The target was a peptidase C51 domain-containing protein from Oscillatoriales, possibly a single domain of the full protein.

Target sequence: MPANQRSIPRAFGHGKDTARVVSEMLPHKFSSATSSGLPKRGAVISFPDIGVVGGVRYGHVGIVMESRRLSNGQRQVRIMDSNGDNKGVNSRVKEHSDWINIPSSSSYGSRIYWTNPK

Starting binder sequence: MRIVAIPAEAFERILGGEVPPELPGGIVRIDRVLLDGVPSALARDADGRRVFLTIDRLPDPDAERPYQVFIFPIDD

Structure prediction before any mutation:
């Protein structure tokens, strides 16, 4: 009966891994995970270096609303998630208005990455 | 695709294979739970269509609903 218990790792709910898991579990709907180019609207995007809770780095994950490349080459993304309304029963998403920089790939272990919808 | 925030109790119910009331209407059964790194589940709506759930910890540690569930339809 407790077969599911032995699959619970020391960490739980790691947004840093979600884009990879989606690309692996839903390969007919999502492409291989990548940090190249621009994420498309609807991509699942993982941020491995943010989201520390109780000293544990969970990362963060969202759904890409829009992406762009600035004239200087900087890539940016706007995302949605559920992080804007924690009161009562709610199913509303928050569409963030701020643009997040996607850094050029100078760090391998902390790289923002995504899986695009096919 | 849908996104919802859920309390820790609802997260624990999903891990146990139960459908908590915080999941959007139409999800009636959890078929399988996967817990390697990212808690995820294969679930079904009332019409038998499959959906895939991923569950992530939100970065706000004081939130009443600290987990985010992504709900991906598999069957069109």
């Amino acid at each position: 009966m407790p077969a599911n218990q032995r699959s619970i790792p020391r960490a739980f709910g790691h947004g840093k891994d979600t884009a990879r898991v989606v690309s692996e579990m839903l390969p007919h709907k999502f492409s291989s995970a990548t940090s190249s180019g621009l994420p498309k609207r609807g991509a699942v995007i993982s941020f491995p270096d943010i989201g520390v809770v109780g000293g544990v780095r969970y990362g963060h994950v969202g759904i890409v609303m829009e992406s762009r490349r600035l004239s200087n080459g900087q890539r940016q993304v706007r995302i949605m998630d559920s992080n804007g309304d924690n009161k009562g029963v709610n199913s509303r998403v928050k569409e963030h208005s701020d643009w997040i920089n996607i850094p050029s790939s100078s760090s391998y272990g902390s790289r923002i990455y995504w899986t695009n919808p096919k | 695709m849908r996104i919802v925030a859920i309390p820790a109790e609802a997260f624990e119910r999903i891990l146990g294979g139960e459908v908590p009331p915080e999941l959007p209407g139409g999800i009636v059964r959890i078929d399988r739970v996967l817990l390697d790194g990212v808690p995820s589940a294969l679930a079904r709506d009332a019409d038998g269509r499959r959906v895939f759930l991923t569950i992530d910890r939100l970065p706000d540690p004081d939130a009443e609903r600290p987990y985010q569930v992504f709900i991906f339809p598999i069957d069109d």

All structures were modeled, and the binding outcomes drawn from them were predictions, not measurements.

The first candidate combined M1→H, I3→L and F52→Y in the binder, and it came out behind the starting design in the prediction. H1 kept methionine's contact with target I63 and reached the backbone of G42 with a hydrogen bond, while L3 added target M80 to its neighbors. However, Y52 lost phenylalanine's contact with target V21, and binder F70 lost target V44. Those nonpolar contacts may have been worth more than the new ones. The starting design remained the incumbent, the best so far.

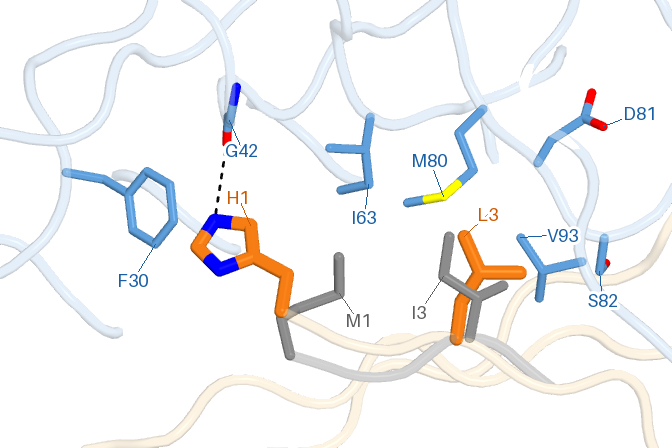
Binder I3→L and M1→H near target G42, I63, M80 and V93, with old side chains gray, new ones orange and target residues blue. The close-ups each come from a single predicted structure, whose polar contacts are dashed; the discussion ignores those that don't recur across predictions.

Pairing F52→Y with F72→H gave a large predicted loss. The two phenylalanines had covered a hydrophobic patch on the target, F52 against V21, M25 and L26, and F72 against V22, L26, F30 and V44. With both made more polar, the binder could not be placed reliably. Y52 had allowed a defined complex before, which made histidine the stronger suspect.

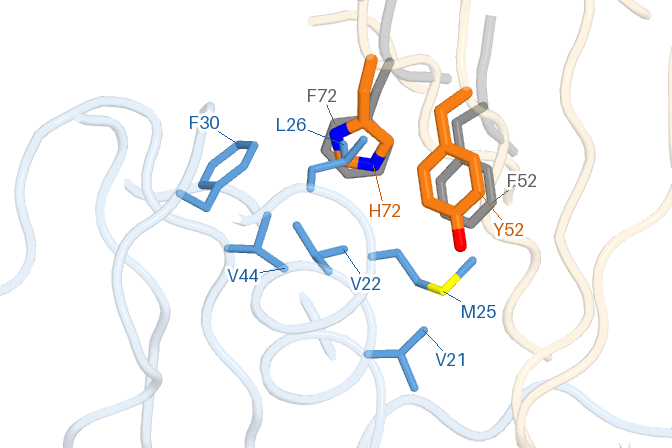
Binder F72→H and F52→Y with target V21, V22, M25, L26, F30 and V44.

With L35→A and I55→V, predicted affinity fell sharply. Binder L35 had made no consistent target contact and I55 had only grazed target G13, yet the model no longer settled on a binding position. The contacts did not explain this, although trimming two hydrophobic side chains might have loosened the binder's own packing.

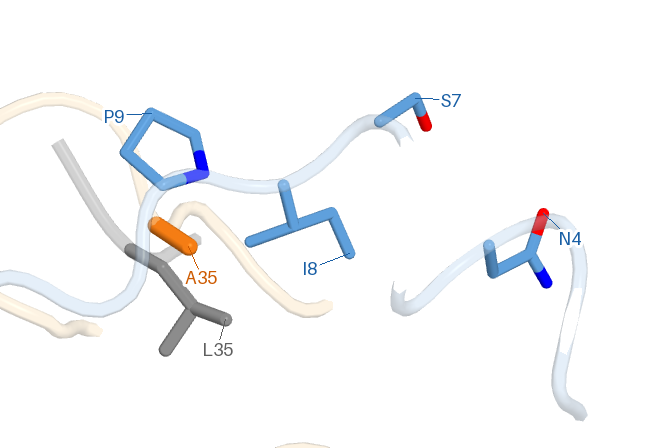
Binder L35→A with target N4, S7, I8 and P9.

The combination of I3→Y, V38→I and A63→M was predicted to be very damaging. Binder I3 had rested on target D81, S82 and V93, V38 had lain against target D17 and V21, and A63 had skimmed target N86. All three side chains grew, so crowding was plausible, but the complex was too uncertain to locate any clash.

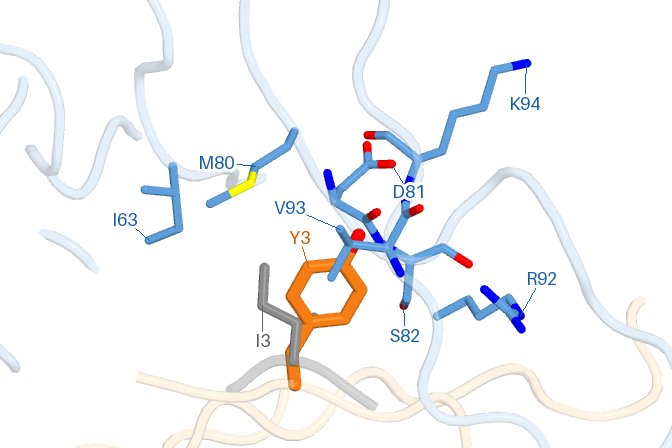
Binder I3→Y, laid onto the earlier design's pose, near target I63, M80, D81, S82 and V93.

A candidate carrying F11→W and E64→K also came out far behind in the prediction, with no dependable binding arrangement. Binder F11, in the first helix, had had no steady partner on the target, and loop residue E64 had merely brushed target G88. Such sparse contacts could not show whether the larger ring or the reversed charge was responsible.

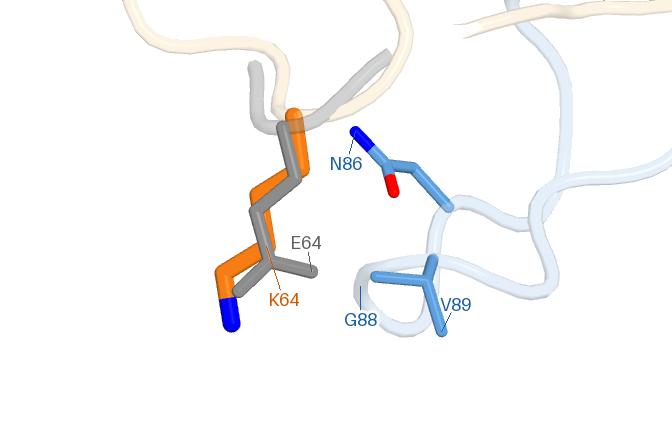
Binder E64→K beside target N86, G88 and V89.

Predicted binding was reduced by I3→M with L58→A. Methionine kept isoleucine's contacts and extended to target I63 and M80, whereas alanine hardly reached target N83, on which leucine had rested. Binder Q68 also lost its hydrogen bond to the backbone of target V61, and F70 lost target V44. As with L3, broader contact at position 3 came alongside losses on the binder's last strand.

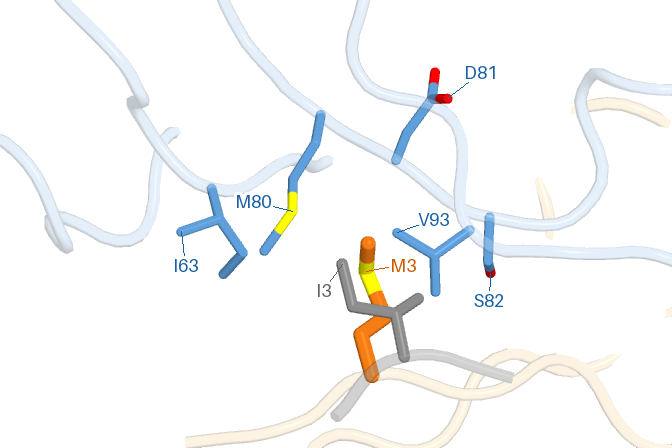
Binder I3→M with target I63, M80, D81, S82 and V93.

Substituting L58→D and E64→R brought a steep predicted loss and left the binder's placement unresolved. A short, acidic side chain replaced the leucine that had lain against target N83, and position 64, near target G88, again turned from negative to positive. Either change could have been unfavorable.

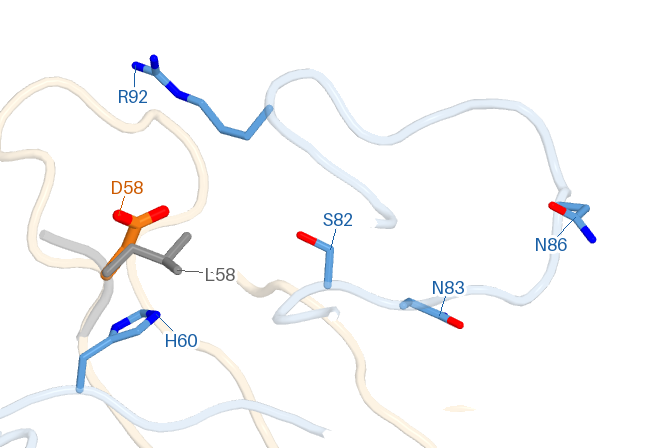
Binder L58→D near target H60, S82, N83 and N86.

For D56→T with F72→R, predicted affinity dropped a long way. Binder D56 had sat against target G15 and V61, and F72 among target V22, L26, F30 and V44. No trustworthy complex emerged. Burying arginine's charge among nonpolar groups is costly, an explanation consistent with the earlier histidine result, though threonine may have contributed.

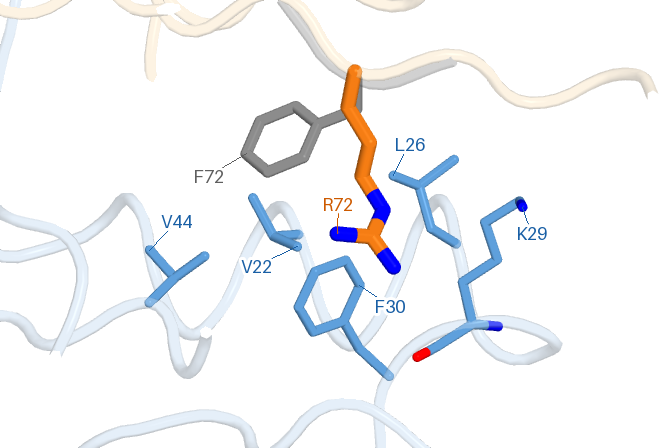
Binder F72→R, laid onto the earlier design's pose, with target V22, L26, K29, F30 and V44.

G37→I together with I55→Q was predicted to be strongly damaging. Binder G37 had lain lightly against target G13 and H14, and I55 just within reach of G13. The new binding geometry was uncertain. A bulky, branched residue might have fitted the loop poorly, or a polar one might have unsettled the strand at position 55.

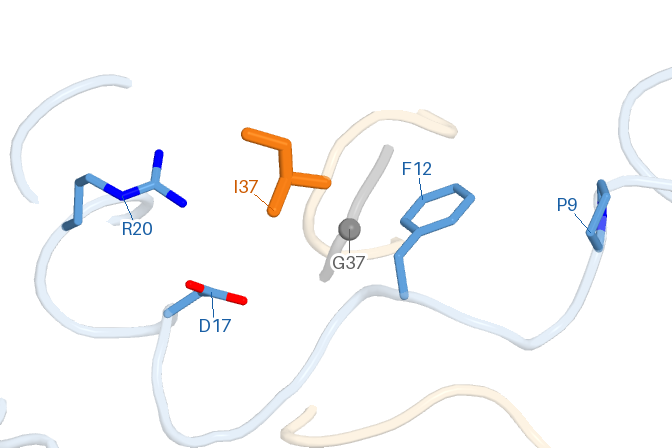
Binder G37→I with target P9, F12, D17 and R20.

The candidate with A5→M and R57→M came out behind in the prediction and could not be docked with confidence. Binder A5 had scarcely met target S82, while R57 had lain against target V53 and Y58 and formed a backbone-to-backbone hydrogen bond with G13. Methionine could in principle keep that bond, so the loss more likely reflected arginine's side chain or the added bulk at position 5.

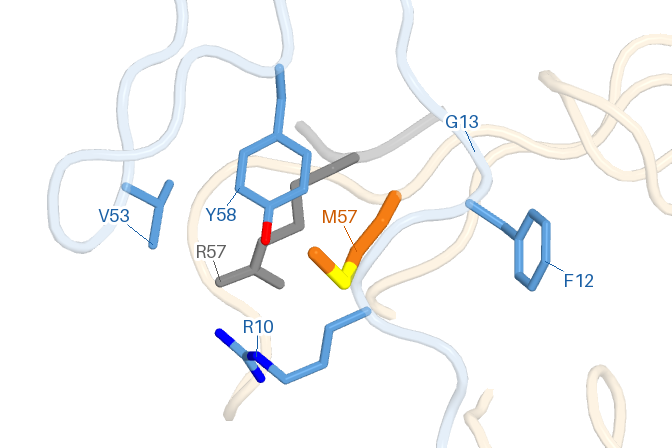
Binder R57→M with target R10, F12, G13, V53 and Y58.

G37→S with I74→A produced a large predicted gain. Where glycine had made only glancing contact, S37 formed backbone hydrogen bonds with target G13 and H14, nestled against H14 and hydrogen-bonded to D17. A small side chain bearing a hydroxyl seemed well suited to this polar spot.

Near the binder's C-terminus, A74 gave up isoleucine's contact with target L26 and made a backbone hydrogen bond to target H28. Binder D75 gained a backbone hydrogen bond to target K29, and D76 exchanged its salt bridge with K29 for contact with H28. Either region could have supplied the gain, and both substitutions were carried forward in the new incumbent.

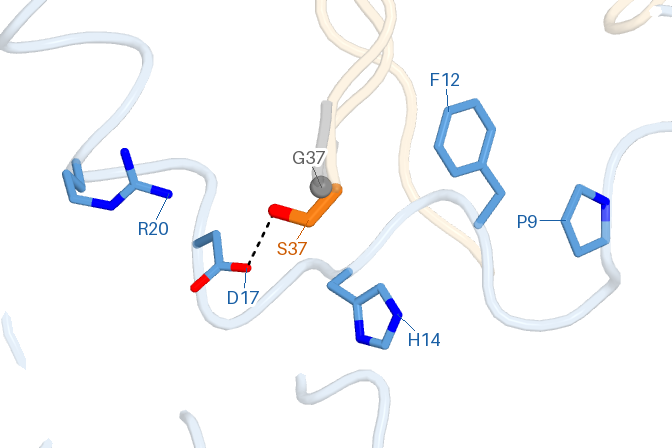
Binder G37→S with target P9, F12, H14, D17 and R20.

Adding S37→N, L58→R and P73→G to that incumbent greatly reduced predicted binding. N37 retained the backbone bond to target H14 but lost those to G13 and D17, suggesting that asparagine fitted less neatly than serine. R58 was only loosely near target S82, N83 and G84, and G73, like proline before it, just grazed target K29. Binder P59 gained contact with target H60, but P39 and T54 slipped away from target G13 and T18, respectively.

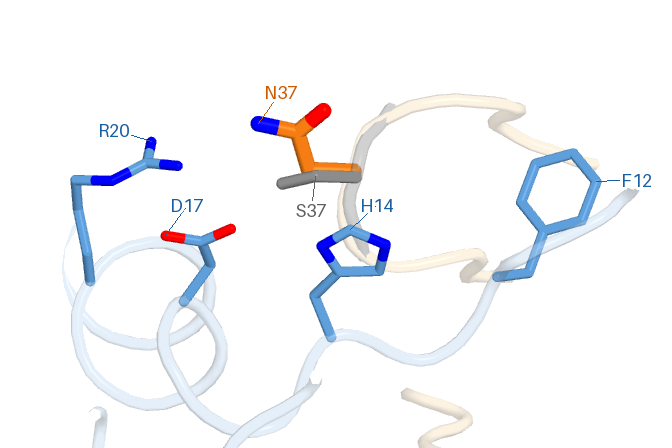
Binder S37→N with target F12, H14, D17 and R20.

Predicted affinity fell with L15→I and P39→V. Binder L15 had been resting on target I8 and F12, and P39 on target F12 and G13. Isoleucine made no steady contact and valine only a faint one, while binder L34 and D76 lost their packing on target M25 and H28, respectively. Both replacements were hydrophobic, so shape probably mattered around target F12.

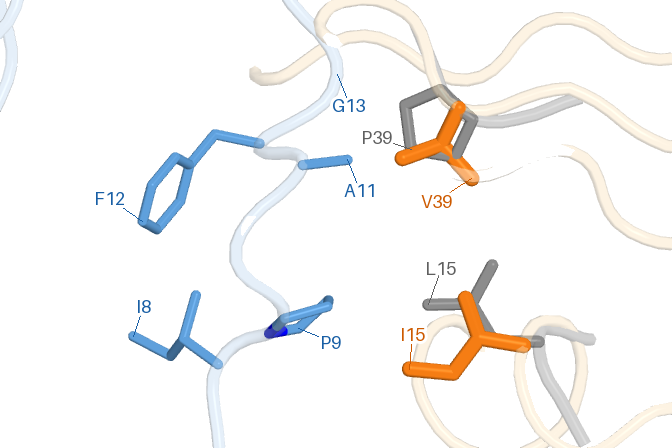
Binder P39→V and L15→I with target I8, P9, A11, F12 and G13.

A74→K and D76→M left the next candidate far behind in the prediction. K74 lay against target L26 and hydrogen-bonded to the backbone of M25, but alanine's backbone bond to target H28 disappeared. M76 lost aspartate's hydrogen bond and packing with H28, and binder D75 lost its bond to target K29. The tail's hold on H28 and K29 appeared more valuable than the contacts that replaced it.

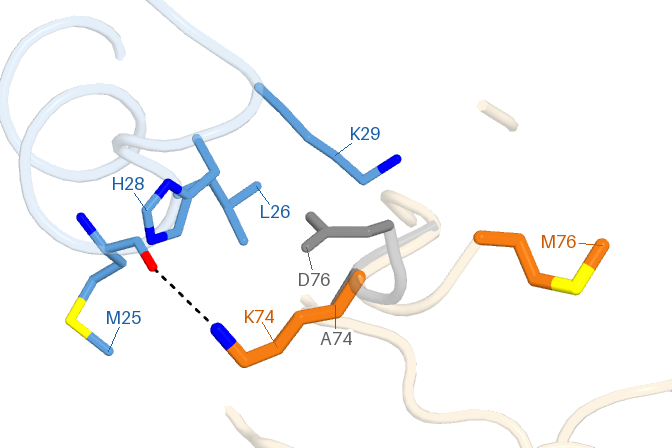
Binder A74→K and D76→M with target M25, L26, H28 and K29.

The set of A8→P, L34→R and L58→R was predicted to be advantageous. In the incumbent, L58 had only skirted target V53, H60 and S82. R58 now hydrogen-bonded to target S82, including its backbone, and lay against G84, as suits a long hydrogen-bond donor beside a polar surface. R34 preserved leucine's contact with target M25, and P8, like alanine, made no steady target contact.

Binder V38, R57 and P59 gained contacts with target H14, V53 and H60, respectively, while P39 lost target G13 and F52 lost target V21. R58 had also appeared in a losing candidate, without its bonds to S82, so its value may have depended on the other substitutions. All three were kept in the new incumbent.

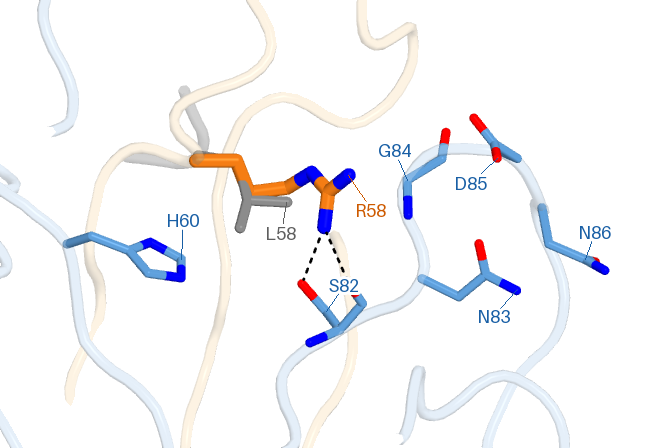
Binder L58→R with target H60, S82, N83, G84 and D85.

With I55→L and R65→L, the predicted loss was large. Position 55 still only brushed target G13, while position 65 went from light contact with target K87 and G88 to G88 alone. Binder L35 lost its contact with target F12. These modest changes did not account for so large a drop.

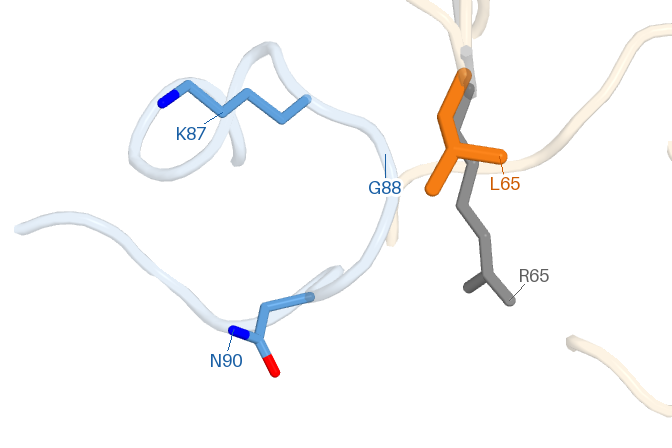
Binder R65→L with target K87, G88 and N90.

The best design overall therefore carried A8→P, L34→R, G37→S, L58→R and I74→A. It came out far ahead of the starting design in the prediction, with a confidently modeled interface.

Final binder sequence: MRIVAIPPEAFERILGGEVPPELPGGIVRIDRVRLDSVPSALARDADGRRVFLTIDRRPDPDAERPYQVFIFPADD

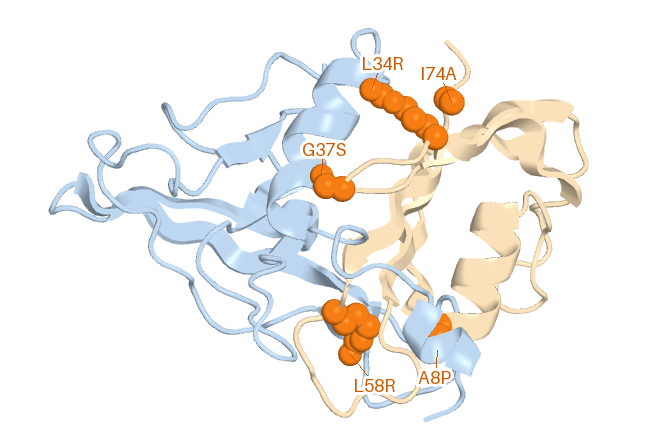
The final complex, with the target pale blue, the binder pale orange and side chains that differ from the start as orange spheres.

For this target, the predictions favored a hydrophobic center edged by hydrogen bonds. At the center, binder F52 and F72 covered the patch formed by target V22, M25, L26, F30 and V44, with F70 against target V61, G62 and I63 and I3 against target V93. Binder L15, L35 and P39 gathered around target F12. Candidates that made position 52 or 72 more polar, or altered the shape at 3, 15, 35 or 39, all fell behind.

At the edges, the predictions favored a small polar residue, serine, at binder position 37 facing target G13, H14 and D17, and alanine at 74 in a tail whose backbone bonded to target H28 and K29. Binder R57 lay along target V53 and Y58, Q68 bonded to target V61 and S82, and arginine at 58 appeared useful when it too engaged S82. They disfavored designs with larger residues at 37 or 74, a positive charge at 64, or a replacement for I55, even though the last two positions hardly met the target. Because every substitution was tested alongside others, these preferences remained inferences from the combinations.